A lone tyrosine on a loop stands out among the many acidic side chains at this site on TsaE, a tRNA threonylcarbamoyladenosine biosynthesis protein from Alphaproteobacteria. The binder is a 94-residue minibinder that meets the site mainly with its second and third helices. All structures and binding effects here are computed, and none has been tested by experiment.

Target sequence: MSARTLDLADTAAAEAFGARLAARLKPGDAVLLSGDLGAGKTTLARAVIAALTGERDVPSPTYTLVQTYETGSGVELLHADLYRVEDEGELEELGLHEAFADAIVLVEWPDRLAERPENRLEIDLETLPGDGRRVRLTGSGSWERRLSDV

Starting binder: MSEETERAFDRVLELMSGADPAVLRWLAWRRRSLRRALDRGDPGALEQVKRVERRVQRILALTNPDGRIDVAEVLEAFAELKRAVEAEEERRRR

Modelled complex:
């Protein structure tokens, strides 16, 4: 397990970080986004999705709790928001377990997961005064060595 | 994934064609996930289908109040899909 901390001065810095992160993602990567409401989890997820797919209008997941995309390279990309998951049965129905093996998966509110995937990048966002964010990255699995690439 | 299983999933998608586009994209992804599991011989393909069926039932309970999607036919299509997956798994064990 490895860790980094960086500060993002504003939204543009957050978007640039999202694009850098996107460039390093491969099938089997899980990005787990934590932080208080309004900390920028969805903004970062949208930046990653835009960089990988070109989709700029990224709605929040709704009835499926998971939005699915295909990247320019044909890799599957999933965006899950687990804030409203009601129970473990509902979580299992989403199919995230299968996705972690084969896709790039962005998960908001990962504390709702029954188990975290071993190959994961955890990103904890904390607000700073103004529009700034502090980002704490923790890498597990392949991300232990890859964290320096972000 | 066998032609039989592909056709069974085609039937599910046909019956669900009036659903929200996000649901259809999710189903397409679940189909690809099922295909990968069957092609690799991974255990649990039938359980994947059962979970997809349960999720579809929850979605339809919330989003199909006027009955445009025939839930009974959707469930019959899932029964066929489960049968096809079971048959495909049985053939691979031989």
């Amino acid at each position: 397990m490895s860790a980094r901390t960086l500060d993002l001065a504003d939204t543009a810095a957050a978007e640039a970080f999202g694009a850098r992160l996107a460039a390093r993602l491969k099938p089997g990567d899980a990005v787990l986004l934590s932080g208080d409401l309004g900390a920028g989890k969805t903004t970062l997820a949208r930046a990653v999705i835009a960089a990988l797919t070109g989709e700029r209008d990224v709605p929040s997941p709704t009835y499926t709790l998971v939005q699915t995309y295909e990247t320019g390279s044909g890799v599957e990309l999933l965006h899950a928001d687990l804030y409203r998951v009601e129970d473990e049965g509902e979580l299992e129905e989403l199919g995230l377990h299968e996705a972690f093996a084969d896709a790039i998966v962005l998960v908001e509110w990962p504390d709702r997961l029954a188990e975290r995937p071993e190959n994961r990048l955890e990103i904890d966002l904390e607000t700073l005064p103004g529009d700034g964010r502090r980002v704490r990255l923790t890498g597990s699995g392949s991300w232990e060595r890859r964290l320096s690439d972000v | 994934m066998s032609e039989e299983t592909e056709r069974a999933f085609d039937r599910v998608l046909e019956l669900m064609s009036g659903a929200d586009p996000a649901v259809l994209r999710w189903l397409a992804w679940r189909r690809r996930s099922l295909r990968r599991a069957l092609d690799r011989g991974d255990p649990g393909a039938l359980e994947q289908v059962k979970r997809v069926e349960r999720r579809v039932q929850r979605i339809l309970a919330l989003t199909n109040p006027d009955g445009r999607i025939d839930v009974a036919e959707v469930l019959e299509a899932f029964a066929e899909l489960k049968r096809a997956v079971e048959a495909e798994e049985e053939r691979r064990r031989r």

Each round edits the incumbent, the best binder so far, and is compared with it.

## Round 1: R40→Y

Binder R40, on helix 2, forms a salt bridge with target D102. Replacing it with tyrosine is computed to be unfavorable. Y40 makes no lasting contact with the target, and the lost charge pair is the likely cost.

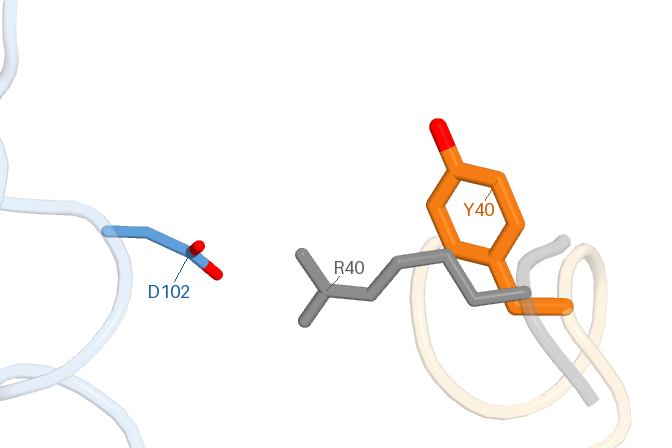
R40→Y beside target D102, with the old side chain gray, the new one orange and target residues blue. These views use one predicted model apiece and draw its polar contacts as dashes; the discussion ignores those that don't recur across predictions.

## Round 2: A22→S

A22, on helix 2, only grazes target T64 and Q67. Serine scores level with the incumbent, so alanine stays. S22 grazes the same residues, and its hydroxyl apparently finds no useful partner.

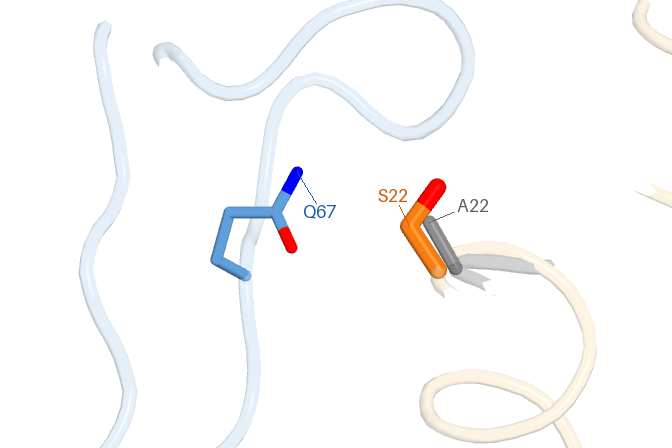
A22→S with target Q67.

## Round 3: R25→S

R25, on helix 2, hydrogen-bonds to target Q67. The edit is computed to be favorable and enters the incumbent. S25 hydrogen-bonds to target T68, through its backbone as well, and binder R55 gains a bond to the backbone of target T64. A small polar residue may let the helix settle closer to the target's strand.

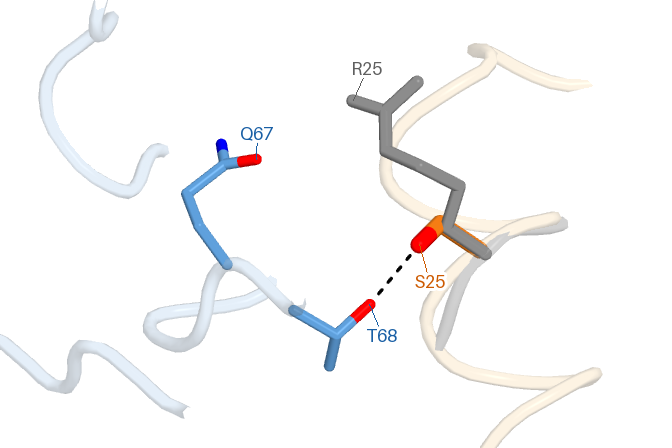
R25→S with target Q67 and T68.

## Round 4: K82→I

K82, on helix 4, has no sustained contact with the target. The result is computed to be neutral, and lysine is kept. I82 makes no contact either, as fits a position outside the interface.

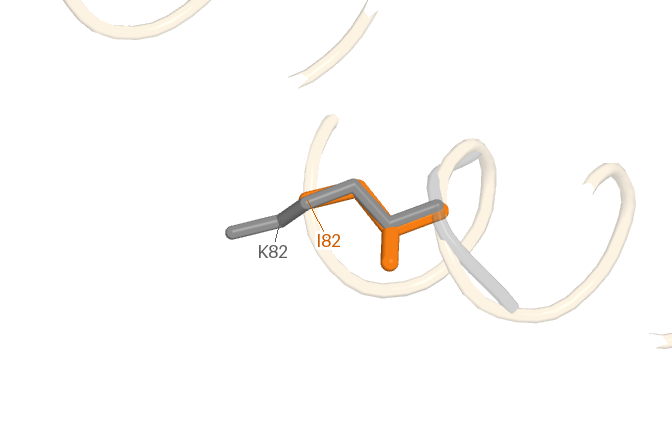
K82→I, with no target residue near enough to show.

## Round 5: R58→S

R58, on helix 3, lies against target E90 and E93 and forms a salt bridge with E93. Serine scores far below the incumbent. S58 hardly reaches E93, binder D20 and I59 lose contacts with target Y63, and binder R55 loses its bond to target T64. This acidic patch probably needs both arginine's reach and its charge.

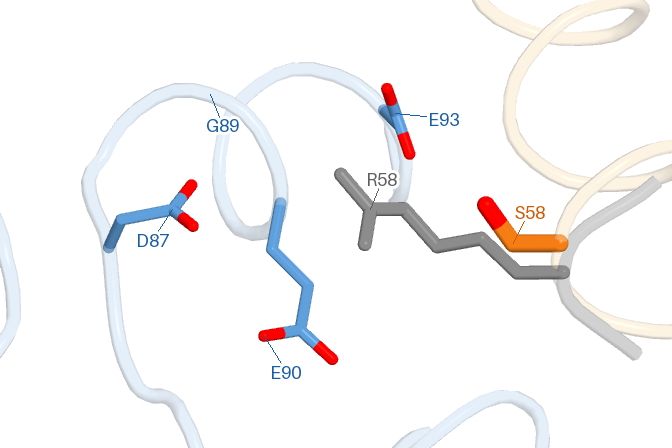
R58→S with target D87, G89, E90 and E93.

## Round 6: S25→D

The incumbent's S25 hydrogen-bonds to target T68. Aspartate here is computed to be strongly unfavorable. D25 merely brushes T68, and the links from binder D20 and R55 to target Y63 and T64 disappear, although binder W26 and R55 gain other contacts. A carboxylate likely fits poorly where serine's hydroxyl can donate a hydrogen bond.

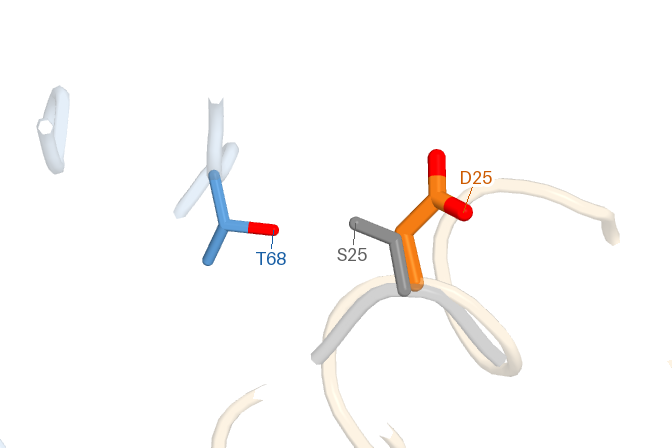
S25→D with target T68.

## Round 7: R36→Q

R36, on helix 2, forms salt bridges with target E76 and D102 and rests against the latter. The glutamine variant scores far below the incumbent. Q36 keeps only a glancing contact with D102, and binder R58 stops packing against target E90. A shorter, neutral amide seems unable to span the acids.

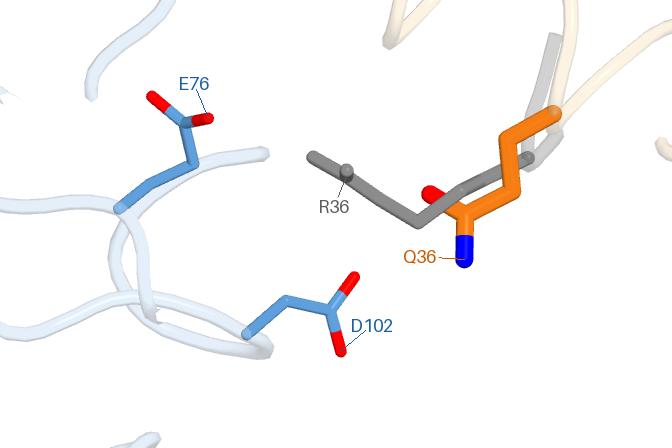
R36→Q with target E76 and D102.

## Round 8: R51→N

R51, on helix 3, leans on target E92 and pairs with target E98. Asparagine scores about even with the incumbent and is not adopted. N51 packs against target E93 instead, while binder W26 gains contact with target T64 and binder R55 a salt bridge to E93, which may compensate. The D20 and R55 links lost in round 6 vanish here too, so their loss alone need not be costly.

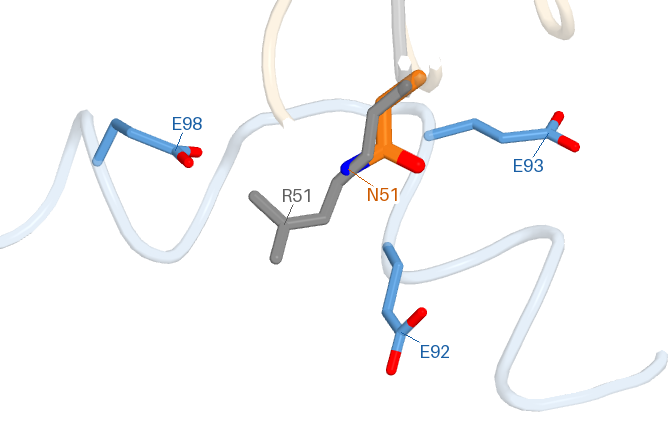
R51→N with target E92, E93 and E98.

## Round 9: P21→E

P21, early in helix 2, makes no persistent target contact. Glutamate scores above the incumbent and is carried forward. E21 also stays clear of the target, so contacts do not explain the gain. Glutamate often suits the positive end of a helix dipole, which could help the binder's own fold.

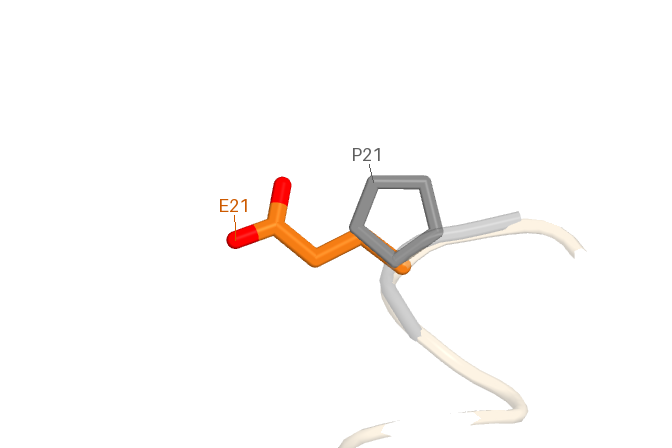
P21→E, with no target residue in drawing range.

## Round 10: Q48→S

Q48, on helix 3, packs against target E98. Shortening it to serine is computed to be highly unfavorable. Binder S48 and S33 both gain hydrogen bonds to E98, and binder R55 a salt bridge to target E93. However, binder W26 loses its packing on target L94, and the D20 and R55 links to target Y63 and T64 go again. The lost packing may outweigh the new polar contacts.

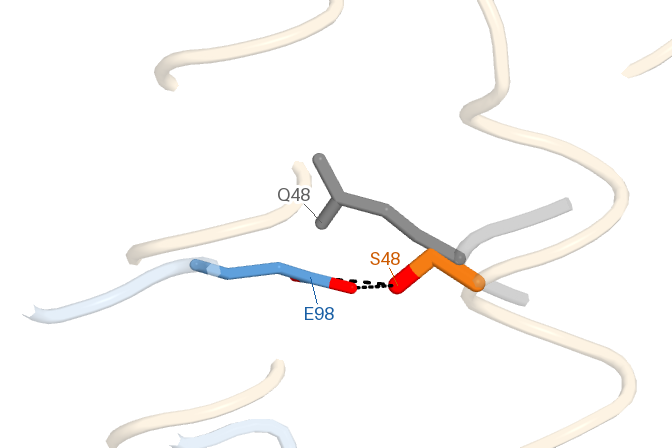
Q48→S with target E98.

## Round 11: R40→Q

Binder R40 still pairs with target D102. With glutamine in its place, the design scores below the incumbent. Like tyrosine, Q40 holds no stable contact, and the shared result of these neutral side chains suggests that the positive charge matters.

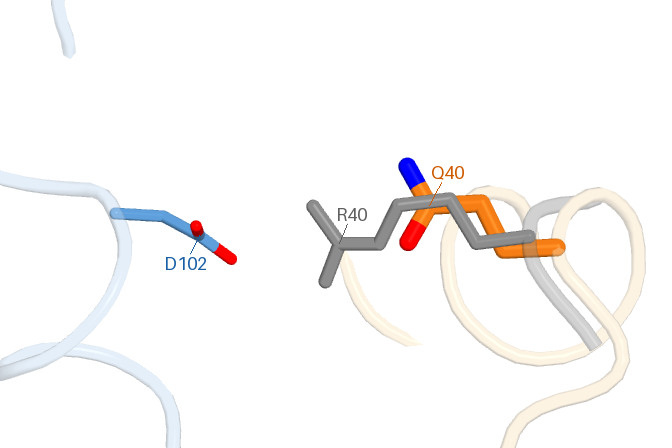
R40→Q with target D102.

## Round 12: R36→M

Binder R36 bridges target E76 and D102. Methionine is computed to be unfavorable. M36 just skims D102, and binder W29 loses its hydrogen bond to E76. Neither a polar nor a hydrophobic neutral residue matches arginine here, which points to the salt bridges.

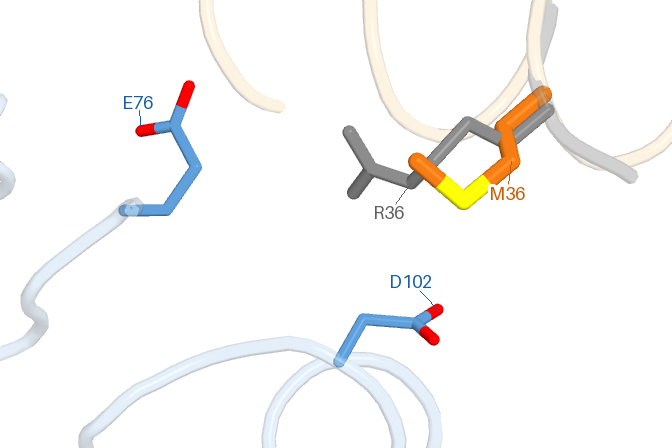
R36→M with target E76 and D102.

## Round 13: R58→Y

Binder R58 lies against target E90 and pairs with target E93. The tyrosine variant scores below the incumbent. Y58 only brushes target Y63. Binder R55 gains a salt bridge to E93 but loses its bond to the Y63 backbone, and binder W26 picks up target L65. Bulk evidently does not substitute for charge at this position.

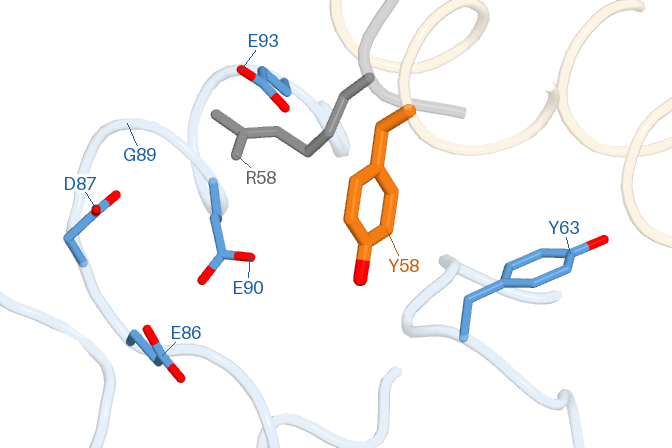
R58→Y with target Y63, E86, D87, G89, E90 and E93.

## Round 14: V52→A

V52, on helix 3, has no regular contact with the target. Alanine is computed to be favorable, and this variant becomes the incumbent. A52 has no such contact either, so the interface offers no direct explanation. Alanine favors helices more than β-branched valine does and may steady the helix carrying R51, R55 and R58.

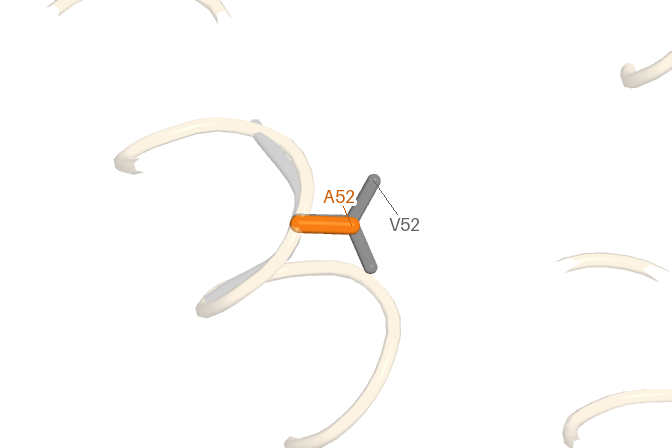
V52→A, with no target residue close enough to appear.

## Round 15: R30→Y

R30, on helix 2, forms a salt bridge with target E98. Tyrosine scores far below the incumbent. The variant cannot be placed on the target with confidence, so its contacts are unknown. Losing the charge while adding a rigid ring may disrupt the fit.

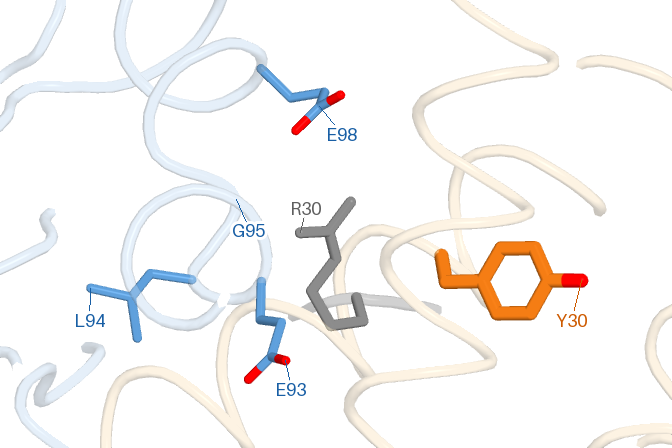
R30→Y laid onto the incumbent's pose, with target E93, L94, G95 and E98.

## Round 16: R30→Q

The same R30, paired with target E98, now becomes glutamine. This edit is computed to be unfavorable. Q30 lightly touches target L94 and G95, and binder V23 loses its packing on target Y63, while binder R32 and R54 gain contacts with target E76 and E93. Both replacements remove the charge facing E98, the likeliest common cause.

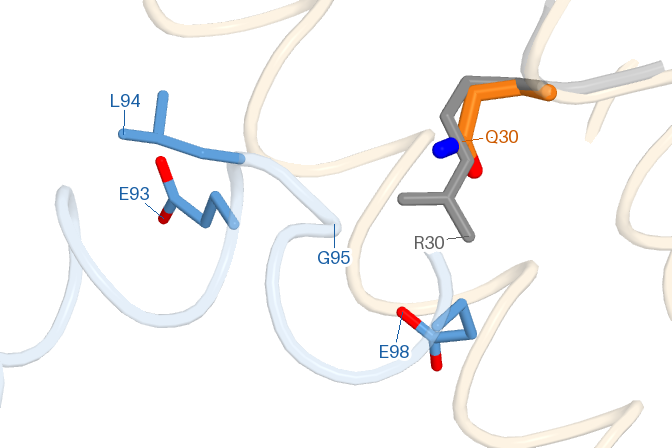
R30→Q with target E93, L94, G95 and E98.

## The final design

The best design overall comes from round 14 and carries P21→E/R25→S/V52→A. It scores far above the starting binder, and its interface is predicted with confidence.

Final binder: MSEETERAFDRVLELMSGADEAVLSWLAWRRRSLRRALDRGDPGALEQVKRAERRVQRILALTNPDGRIDVAEVLEAFAELKRAVEAEEERRRR

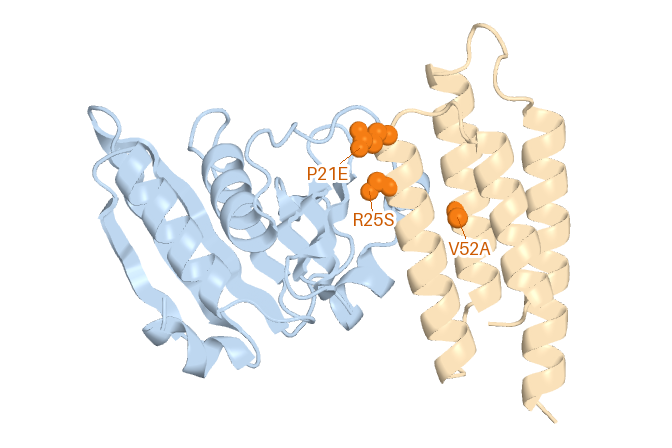
The whole final complex, with the target pale blue, the binder pale orange and the side chains changed from the start as orange spheres.

## What the target wants

The predictions favor long, positive side chains facing the target's acids: binder R30 at target E98, R36 between E76 and D102, R40 at D102, and R58 among E86, E90 and E93. Every neutral replacement tried at these positions lowers predicted binding. Not every salt bridge is needed, though, since R51 gives way to asparagine with little computed change.

Fit matters alongside charge. The models prefer a small hydroxyl at binder position 25, beside target T68, and glutamine's longer side chain at 48, against target E98. Away from direct contact, they favor glutamate at 21 and alanine at 52, possibly through the binder's own helices.

Several unedited residues also carry the modeled interface, though their importance is untested. Binder W26 covers target V66 and L94, and W29 lies across T68, E76, L78, G95 and A99. Binder R32 and R55 pair with target E76 and E90, while binder D20, V23 and T63 meet target Y63.

The predictions argue against aspartate at 25, serine at 48, and trading the arginines at 30, 36, 40 or 58 for neutral residues, whether small, polar, hydrophobic or aromatic.